# Side-chain changes in an antibody Fv against Pam3 plug gp18

The target was the cyanophage baseplate Pam3 plug gp18 domain-containing protein from Photorhabdus.

Target sequence: MAGIVEIPLSPINQQFDVQLDGINYKMKLIWRDIAGWILDIMTSDSEPIVTGLPLIFGANLLEQYRHLGFNGSLIFYGDINQEKPLRSNLGEEDKLYFITN

Starting Fv, with each chain numbered sequentially: VH: QVQLVQSGAEVKKPGASVKVSCKASGYTDPVYLMHWVRQAPGQGLEWMGYILPKVGFTNYHQNFKDRVTMTRDTSISTAYMELSRLRSDDTAVYYCARVDVRKPGEKQDIPWGQGTTVTVSS VL: DIVMSQSPSSLSASVGDRVTITCKSSQSLLNERNGKNRLAWYQQKPGKSPKLLIYWGSNLASGVPDRFSGSGSGTDFTLTISSLQPEDFATYYCQQNYDGTTFGQGTKLEIK

Predicted structure:
């Protein structure tokens, strides 16, 4: 049956290696003043796979990208009383999860 | 170890709804998936879907998508499965099964509830 | 859905026997990028909930005796009980989670 992992984040611009369903990726998070936190997903060799993905609450962020072989869902969740995520909440109140198929 | 206790047996008429609860006790990680699986008498296991209770995110099997609703109350560590427009072939034992956040190197363990018998008869 | 077919539907065996149960999927369950087969085995005793035995094709679940083993890859998988014990009387299910979740129809093991 499907499993779940948390992707640890900090409230800073960051790039890190992550393993999703046994596959190595790089993730990059950049805060943009109007758009909020923006996620890029890259191969382990830093080649782009998905760029410019806004962290929005509650939906599968990878819904439009099922064909790219992630074999799972990417869910961002935190303080739903905010119109958009606060910069300082990343990795604290606001967390990122990956659910395997 | 986590223990899952489900609500008691239900007898329903066709066209009614049933809501089964699944409450966790013991030490638990607040981030987990709750799966629902049913088993008709003398039949195999049928996966219905899961909920991520932390978020309320759900994923339903296509056969149940129009009739199932999975919800939760995180304040009492309880997940719910509601099946509407019941038919006689919905007579089954309904199980919850919990999958916690996986840590590197951990052996997998999936605790299951004791099952809830739902009987749908005229 | 990925169809899971188990064989045999039932069998009888004596305590101490080596027992094998097979499971065949309608498509490959192998994730070629990480080498993991998305297949699990469950044990269910009459009147009880299922218990996980094996995950990823061959990994023993927590608290499962080492007389249980899983083998196979791709579409063909085998559960083996190396020396059957009286407590192993049960129905066994394979389960895929490569795309959604599907169970096999079950194999009933009766101990003579």
């Amino acid at each position: 049956m499907a499993g779940i992992v948390e992707i640890p984040l900090s409230p800073i611009n960051q790039q890190f290696d992550v393993q999703l369903d046994g596959i190595n990726y790089k993730m990059k998070l950049i805060w943009r003043d109007i758009a909020g936190w923006i996620l890029d997903i890259m191969t382990s060799d830093s080649e782009p796979i998905v760029t410019g993905l806004p962290l929005i609450f509650g939906a599968n962020l990878l819904e439009q990208y099922r064909h790219l072989g992630f074999n799972g869902s990417l869910i961002f969740y935190g303080d739903i009383n905010q119109e958009k995520p606060l910069r300082s909440n990343l990795g604290e109140e606001d967390k990122l999860y990956f659910i395997t198929n | 170890q986590v223990q899952l206790v489900q609500s008691g047996a239900e007898v329903k008429k066709p066209g009614a709804s049933v809501k089964v609860s699944c409450k966790a006790s013991g030490y638990t990680d607040p981030v987990y998936l709750m799966h629902w699986v049913r088993q008709a008498p003398g039949q195999g296991l049928e996966w219905m879907g899961y909920i991520l209770p932390k978020v309320g995110f759900t994923n339903y099997h296509q056969n149940f998508k129009d009739r199932v609703t999975m919800t939760r109350d995180t304040s009492i560590s309880t997940a719910y499965m509601e099946l509407s427009r019941l038919r006689s072939d919905d007579t089954a034992v309904y199980y919850c099964a919990r999958v916690d956040v996986r840590k590197p190197g951990e052996k997998q363990d999936i605790p299951w509830g004791q099952g809830t018998t739902v009987t749908v008869s005229s | 859905d990925i169809v899971m077919s188990q064989s045999p539907s039932s069998l009888s065996a004596s305590v101490g026997d080596r027992v094998t149960i097979t499971c065949k999927s309608s498509q490959s369950l192998l994730n070629e990028r990480n080498g993991k087969n998305r297949l699990a085995w469950y044990q269910q005793k009459p009147g009880k909930s299922p218990k996980l035995l094996i995950y990823w094709g061959s990994n023993l679940a927590s608290g499962v005796p080492d007389r249980f083993s899983g083998s196979g890859s791709g579409t063909d998988f085998t559960l083996t009980i190396s020396s059957l014990q009286p407590e192993d009387f049960a129905t066994y299910y394979c389960q895929q989670n490569y795309d959604g979740t599907t169970f096999g129809q079950g194999t009933k093991l009766e101990i003579k």

All structures and binding effects described here were predicted by computation, and none was measured.

## Variant 1

The first variant was heavy-chain D100G + light-chain N31R. The CDR-H3 aspartate had only grazed target I4, while the CDR-L1 asparagine had hydrogen-bonded to target D21.

Predicted binding was improved over the start, and this variant became the current lead. The arginine formed a salt bridge with target D21 and lay against N71, while the glycine stayed in marginal contact with target I4. Either the new charge pair or the removal of a carboxylate near a nonpolar side chain may have helped.

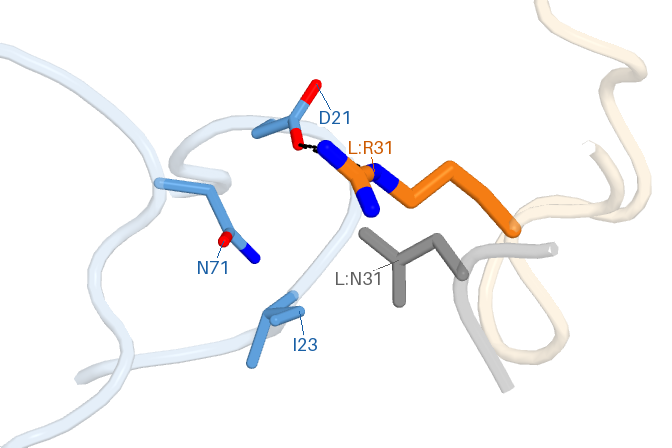
Light-chain N31R beside target D21, I23 and N71, with the old side chain gray, the new one orange and target residues blue. Throughout, dashed lines are the polar contacts of just the one model drawn; the description keeps to bonds found in a majority of the models.

## Variant 2

Heavy-chain H35M + light-chain R33M introduced two methionines. The CDR-H1 histidine had rested against target M1 and A2 and hydrogen-bonded to the A2 backbone, and the CDR-L1 arginine had touched target I23.

The pair was predicted to weaken binding greatly. No reliable complex emerged, but a methionine side chain cannot reproduce the histidine's hydrogen bonding, which may have loosened the hold on the target's N-terminus.

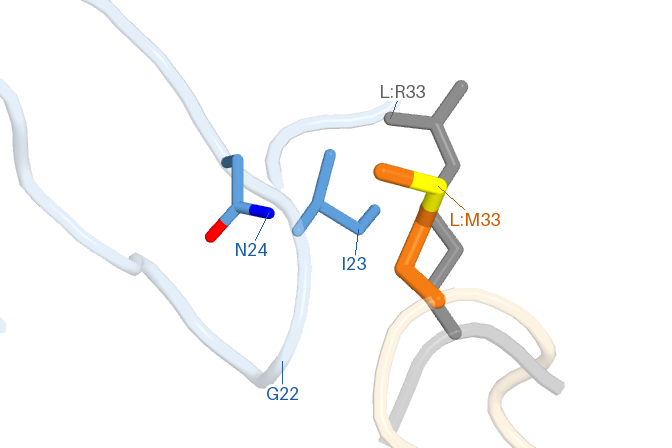
Light-chain R33M near target G22, I23 and N24.

## Variant 3

In heavy-chain K54M + light-chain G100Q, the changes fell on a CDR-H2 lysine that lay against target Y77 and a CDR-L3 glycine that brushed target N101.

Predicted binding was essentially unchanged, and the current lead was kept. The methionine reached both Y77 and Y97 of the target, while the glutamine found no lasting partner. The extra aromatic contact brought no evident net benefit.

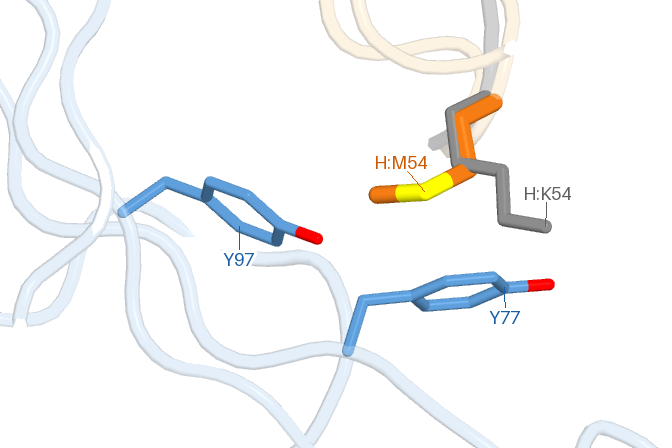
Heavy-chain K54M with target Y77 and Y97.

## Variant 4

Three phenylalanines entered with heavy-chain V31F + heavy-chain V55F + light-chain N97F. Heavy-chain V31 had contacted target Y97, and heavy-chain V55 had met target G58, I75 and Y77. The CDR-L3 asparagine had touched both target termini, M1 and N101, hydrogen-bonding to the M1 backbone.

This was a far poorer predicted binder than the current lead, and its placement on the target was uncertain. The rings may have crowded sites suited to smaller residues, and phenylalanine could not supply the asparagine's hydrogen bond.

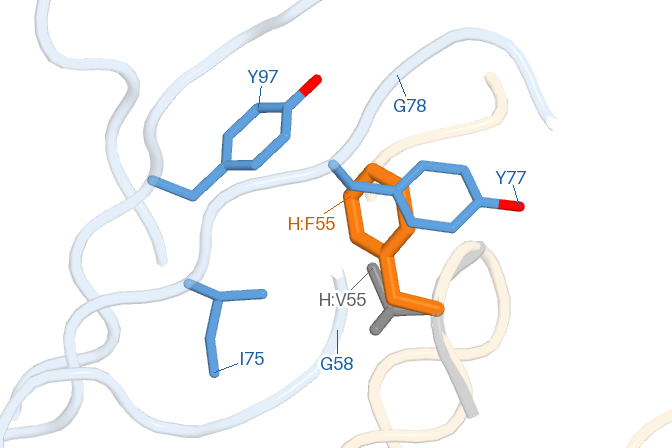
Heavy-chain V55F, overlaid on the earlier design's pose, among target G58, I75, Y77 and Y97.

## Variant 5

Next came heavy-chain V31E + light-chain G100Y + light-chain T101K. The CDR-H1 valine had leaned on target Y97, while the CDR-L3 glycine and threonine had made faint contact with target N101 and M1, respectively.

Predicted binding was sharply reduced, with no dependable bound structure to explain why. Charges beside largely nonpolar target side chains, or a bulky ring in place of a loop glycine, were plausible causes.

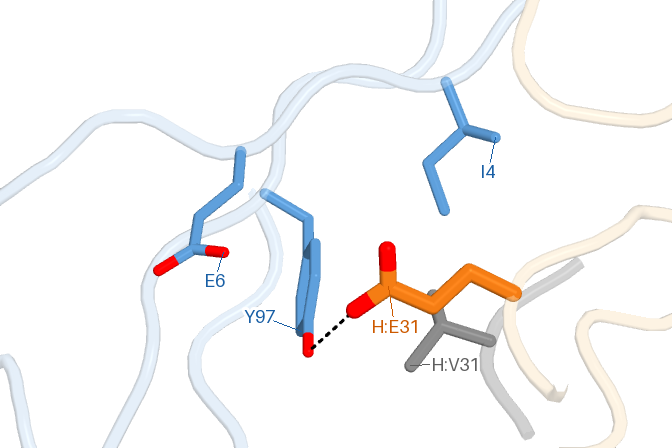
Heavy-chain V31E near target I4, E6 and Y97.

## Variant 6

Heavy-chain V31K + heavy-chain H35L + light-chain R38K replaced the valine on target Y97, the histidine at target M1 and A2, and a CDR-L1 arginine. That arginine had made a salt bridge with target D21 and a hydrogen bond to the target N101 backbone.

The variant was predicted to bind much more weakly, and its position could not be established. Lysine preserved the arginine's charge, but leucine could not preserve the histidine's hydrogen bond, one possible cost among the three changes.

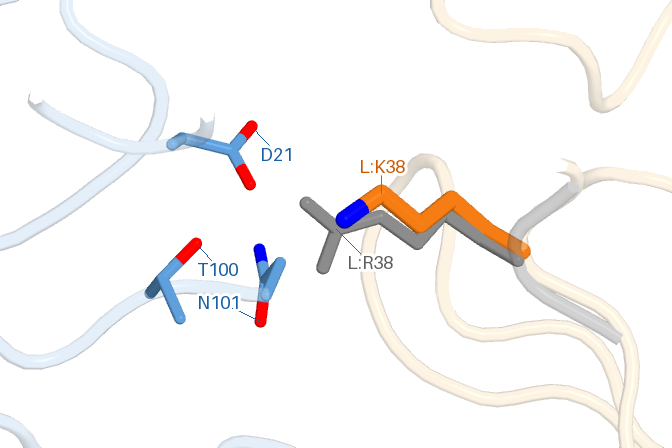
Light-chain R38K, overlaid on the earlier design's pose, with target D21, T100 and N101.

## Variant 7

Heavy-chain V55N + F57K + G100V altered CDR-H2 and CDR-H3. The valine had contacted target G58, I75 and Y77, the phenylalanine had covered target N60, S73, I75 and I99, and the glycine had skirted target I4.

By the score, the variant was far inferior to the current lead. The asparagine hydrogen-bonded to target Y77, but the lysine scarcely reached target S73 and I75, and the new valine only grazed target I4. Heavy-chain Y50 also lost target I99. Polar side chains probably made a poor cover for the target's two isoleucines, although the CDR-H3 change may have contributed.

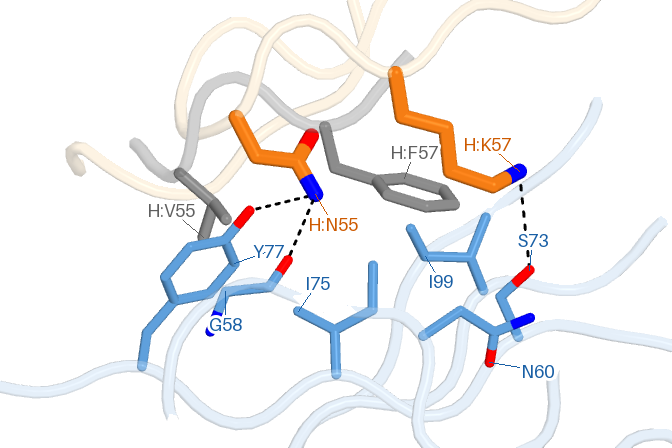
Heavy-chain F57K and V55N over target G58, N60, S73, I75, Y77 and I99.

## Variant 8

Heavy-chain Y50R + V99L changed a CDR-H2 tyrosine that sat against target A2 and I99, and a CDR-H3 valine in light contact with target A2, G3 and I4.

These changes were predicted to weaken binding severely and gave no trustworthy complex. An arginine facing two nonpolar residues may have paid for shedding water without gaining a charged partner, or the leucine may have lacked room.

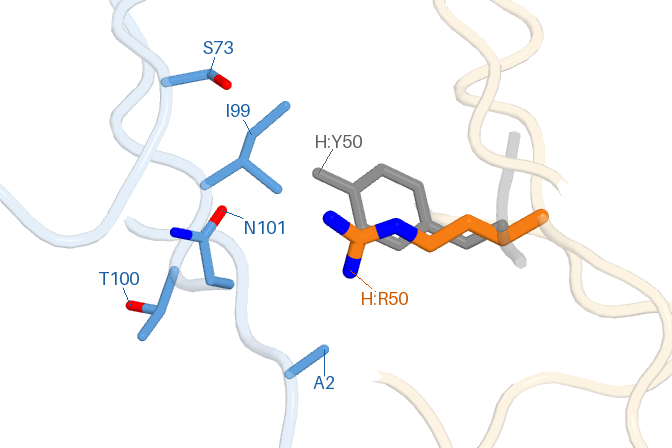
Heavy-chain Y50R near target A2, S73, I99, T100 and N101.

## Variant 9

Light-chain R38Y + N97L replaced the arginine bonded to target D21 and the N101 backbone, together with the asparagine bonded to the target M1 backbone.

The result was a poorer predicted binder than the current lead. The tyrosine lay against target D21 and hydrogen-bonded to it, whereas the leucine touched target M1 without the backbone bond. Losing that bond was a plausible cost, though it could not be separated from the loss of the arginine's contacts.

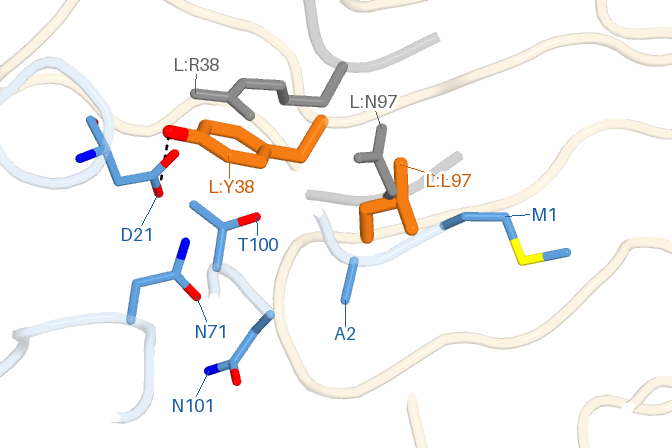
Light-chain N97L and R38Y with target M1, A2, D21 and N101.

## Variant 10

Both changes in heavy-chain H35I + I110M lay at the target's N-terminus, where the histidine had held target M1 and A2 and the CDR-H3 isoleucine had flanked M1.

Predicted binding was reduced. The methionine kept contact with target M1, but the new isoleucine hardly reached target A2 and made no hydrogen bond. Heavy-chain L33, W47 and Y50 also lost contacts with the target's first three residues. Other contacts formed nearby, but apparently did not compensate.

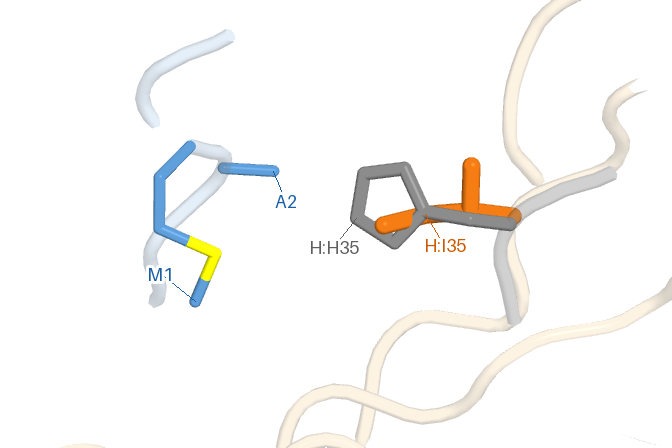
Heavy-chain H35I beside target M1 and A2.

## Variant 11

Heavy-chain L52Y + light-chain R33Y + light-chain R38N changed the CDR-H2 leucine on target I4, the arginine on target I23 and the arginine bonded to target D21 and N101.

This combination was predicted to bind more weakly. The Fv shifted, with heavy-chain Y52 against target I4 and Y97, light-chain Y33 against target L68 and G69, and light-chain N38 hydrogen-bonded to target N71. The shorter asparagine no longer engaged target D21, which, along with the shift, may have outweighed the new contacts.

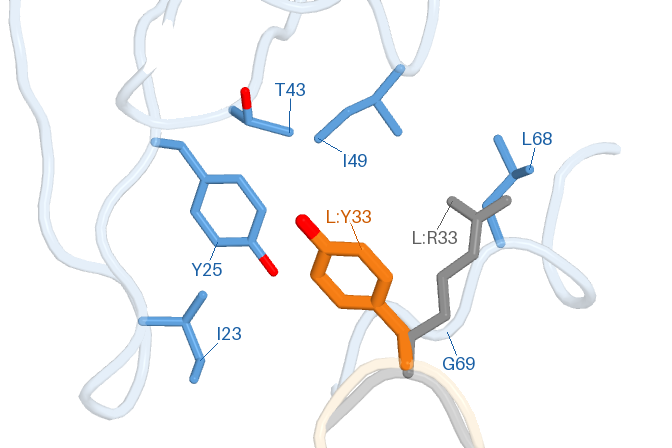
Light-chain R33Y near target I23, Y25, L68 and G69, with the old binder overlaid on the new pose.

## Variant 12

Heavy-chain K54I + light-chain R31N replaced the lysine beside target Y77 and returned the arginine paired with target D21 to asparagine.

Predicted binding stayed about level, so neither change was kept. The isoleucine maintained contact with target Y77, while the asparagine only brushed target D21 and N71. The salt bridge thus appeared dispensable here, hinting that heavy-chain D100G had mattered in variant 1, unless the isoleucine masked a loss.

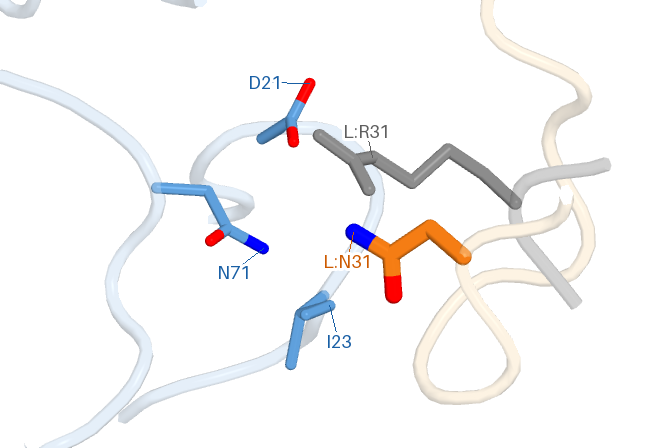
Light-chain R31N with target D21, I23 and N71.

## Variant 13

Heavy-chain K54P + R102Q changed the same lysine on target Y77 and a CDR-H3 arginine whose backbone hydrogen-bonded to that of target I4.

The variant was predicted to bind more tightly and became the current lead. Both contacts survived. Heavy-chain V31 gained target Y77, heavy-chain V101 gained target Y97, and heavy-chain L52 exchanged target I4 for I75. Since methionine and isoleucine at heavy-chain position 54 had accompanied no gain, proline may have acted by restraining the loop, but its effect was not isolated.

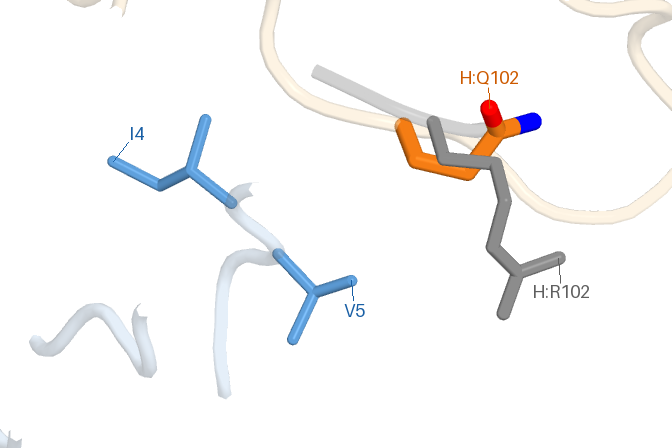
Heavy-chain R102Q alongside target I4 and V5.

## Variant 14

Heavy-chain Q102R + light-chain R31N + light-chain R38Y changed the glutamine whose backbone paired with target I4 and both arginines that formed salt bridges with target D21.

Predicted binding was about the same, and the current lead stood. The backbone pairing persisted, and the tyrosine hydrogen-bonded to target D21, while the asparagine made only glancing contacts. Light-chain K36 took up a salt bridge with target D21 and light-chain N34 bonded to its backbone, so neighbors in the loop may have compensated.

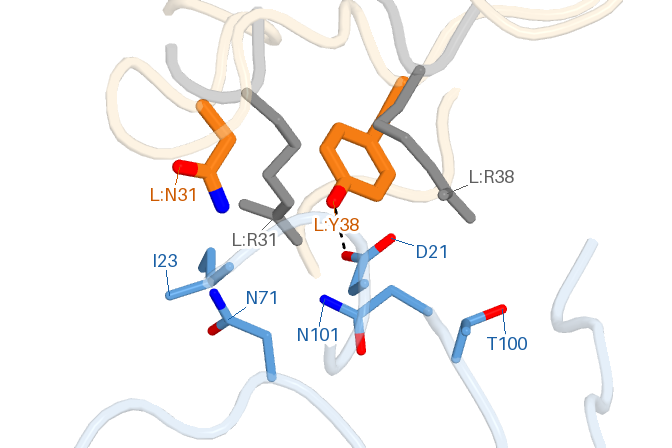
Light-chain R38Y and R31N around target D21, I23, N71 and N101.

## Variant 15

Heavy-chain H35Y + light-chain N34Y put tyrosines in place of the histidine at target M1 and A2 and a CDR-L1 asparagine resting on target G22.

Predicted binding was greatly reduced. Yet both tyrosines kept their predecessors' contacts, including the hydrogen bond to target A2, so the direct contacts did not explain the result. Heavy-chain W47 and light-chain Q95 lost their packing against target M1, which may have reflected crowding by the larger heavy-chain ring.

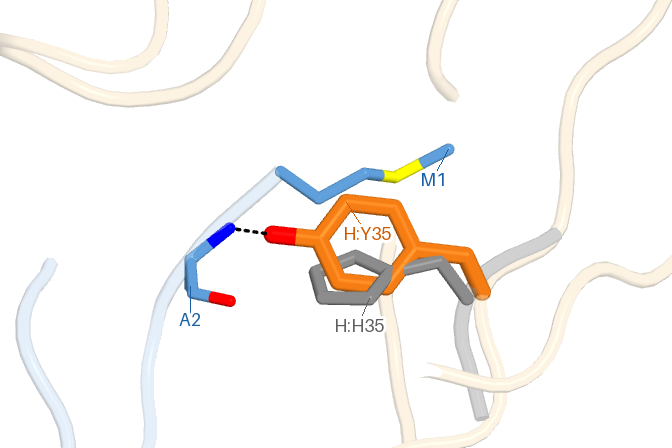
Heavy-chain H35Y next to target M1 and A2.

## Variant 16

Heavy-chain F57L + light-chain R33N shortened the phenylalanine spanning target N60, S73, I75 and I99, and an arginine that by then only skimmed target G22, N24 and S44.

The variant was comparable by the score and was not carried forward. The leucine retained target I75, and the asparagine settled against target G22 and I23. A smaller nonpolar residue seemed sufficient at heavy-chain position 57.

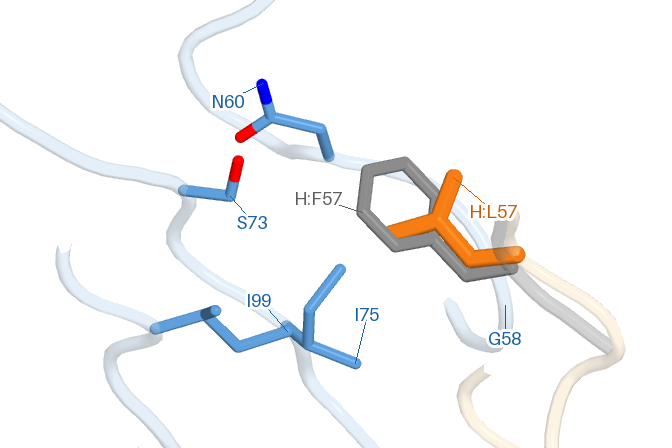
Heavy-chain F57L over target G58, N60, S73, I75 and I99.

## Variant 17

Heavy-chain F57L + heavy-chain Q102R + light-chain R38Y replaced the phenylalanine over target I75 and its neighbors, the glutamine paired with the target I4 backbone, and one arginine bridging to target D21.

Together they were predicted to strengthen binding, and this variant became the current lead. The restored arginine kept the backbone pairing, touched target G3 and hydrogen-bonded to the target M1 backbone. The tyrosine bonded to target D21 and lay against N101, to which the light-chain Y98 backbone also bonded. The leucine made only slight contacts, so closer engagement of the target's termini was a likelier explanation. Each change had already appeared in a neutral variant, suggesting that the combination mattered.

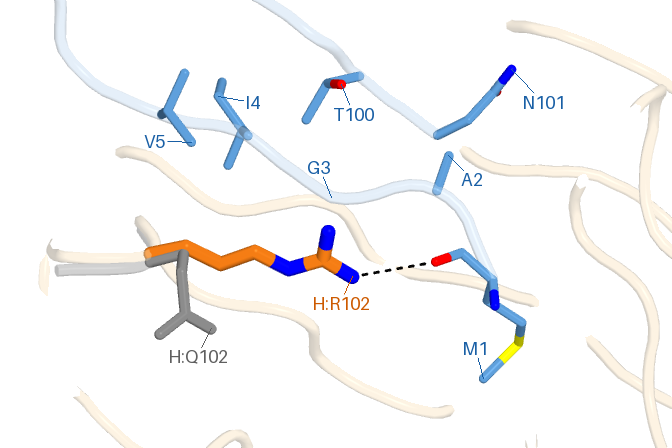
Heavy-chain Q102R with target M1 through V5, T100 and N101.

## The final design and the target's preferences

Variant 17 was the best overall and a far better predicted binder than the start, from which it differed by heavy-chain K54P + F57L + D100G and light-chain N31R + R38Y.

Final sequence: VH: QVQLVQSGAEVKKPGASVKVSCKASGYTDPVYLMHWVRQAPGQGLEWMGYILPPVGLTNYHQNFKDRVTMTRDTSISTAYMELSRLRSDDTAVYYCARVGVRKPGEKQDIPWGQGTTVTVSS VL: DIVMSQSPSSLSASVGDRVTITCKSSQSLLRERNGKNYLAWYQQKPGKSPKLLIYWGSNLASGVPDRFSGSGSGTDFTLTISSLQPEDFATYYCQQNYDGTTFGQGTKLEIK

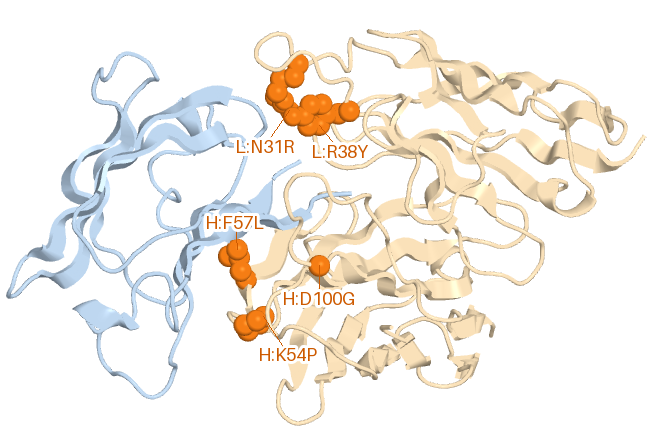
The final complex, with the target pale blue, the binder pale orange and side chains that differ from the start as orange spheres.

The predictions favored a close enclosure of the target's N-terminus. Heavy-chain W47, I110 and W112 surrounded target M1, while heavy-chain L33 and Y50 covered target A2 and I99. Hydrogen bonds to the target backbone came from heavy-chain H35 and R102 and light-chain Q95 and N97. Every variant that replaced heavy-chain H35 or light-chain N97 fared worse, always alongside other changes, which argued for keeping these compact polar residues.

Over target I75, Y77 and Y97, the predictions favored modest nonpolar side chains: valine at heavy-chain positions 31 and 55, leucine at 52 and proline at 54, with leucine or phenylalanine at 57. At target D21, they favored a partner long enough to reach it from light-chain position 38, either arginine or tyrosine, although no particular salt bridge appeared essential.

The disfavored combinations placed charge at heavy-chain positions 31, 50 or 57, added aromatic bulk at heavy-chain positions 31, 35, 52 or 55, or gave up hydrogen bonds to the target's N-terminal backbone in exchange for nonpolar side chains.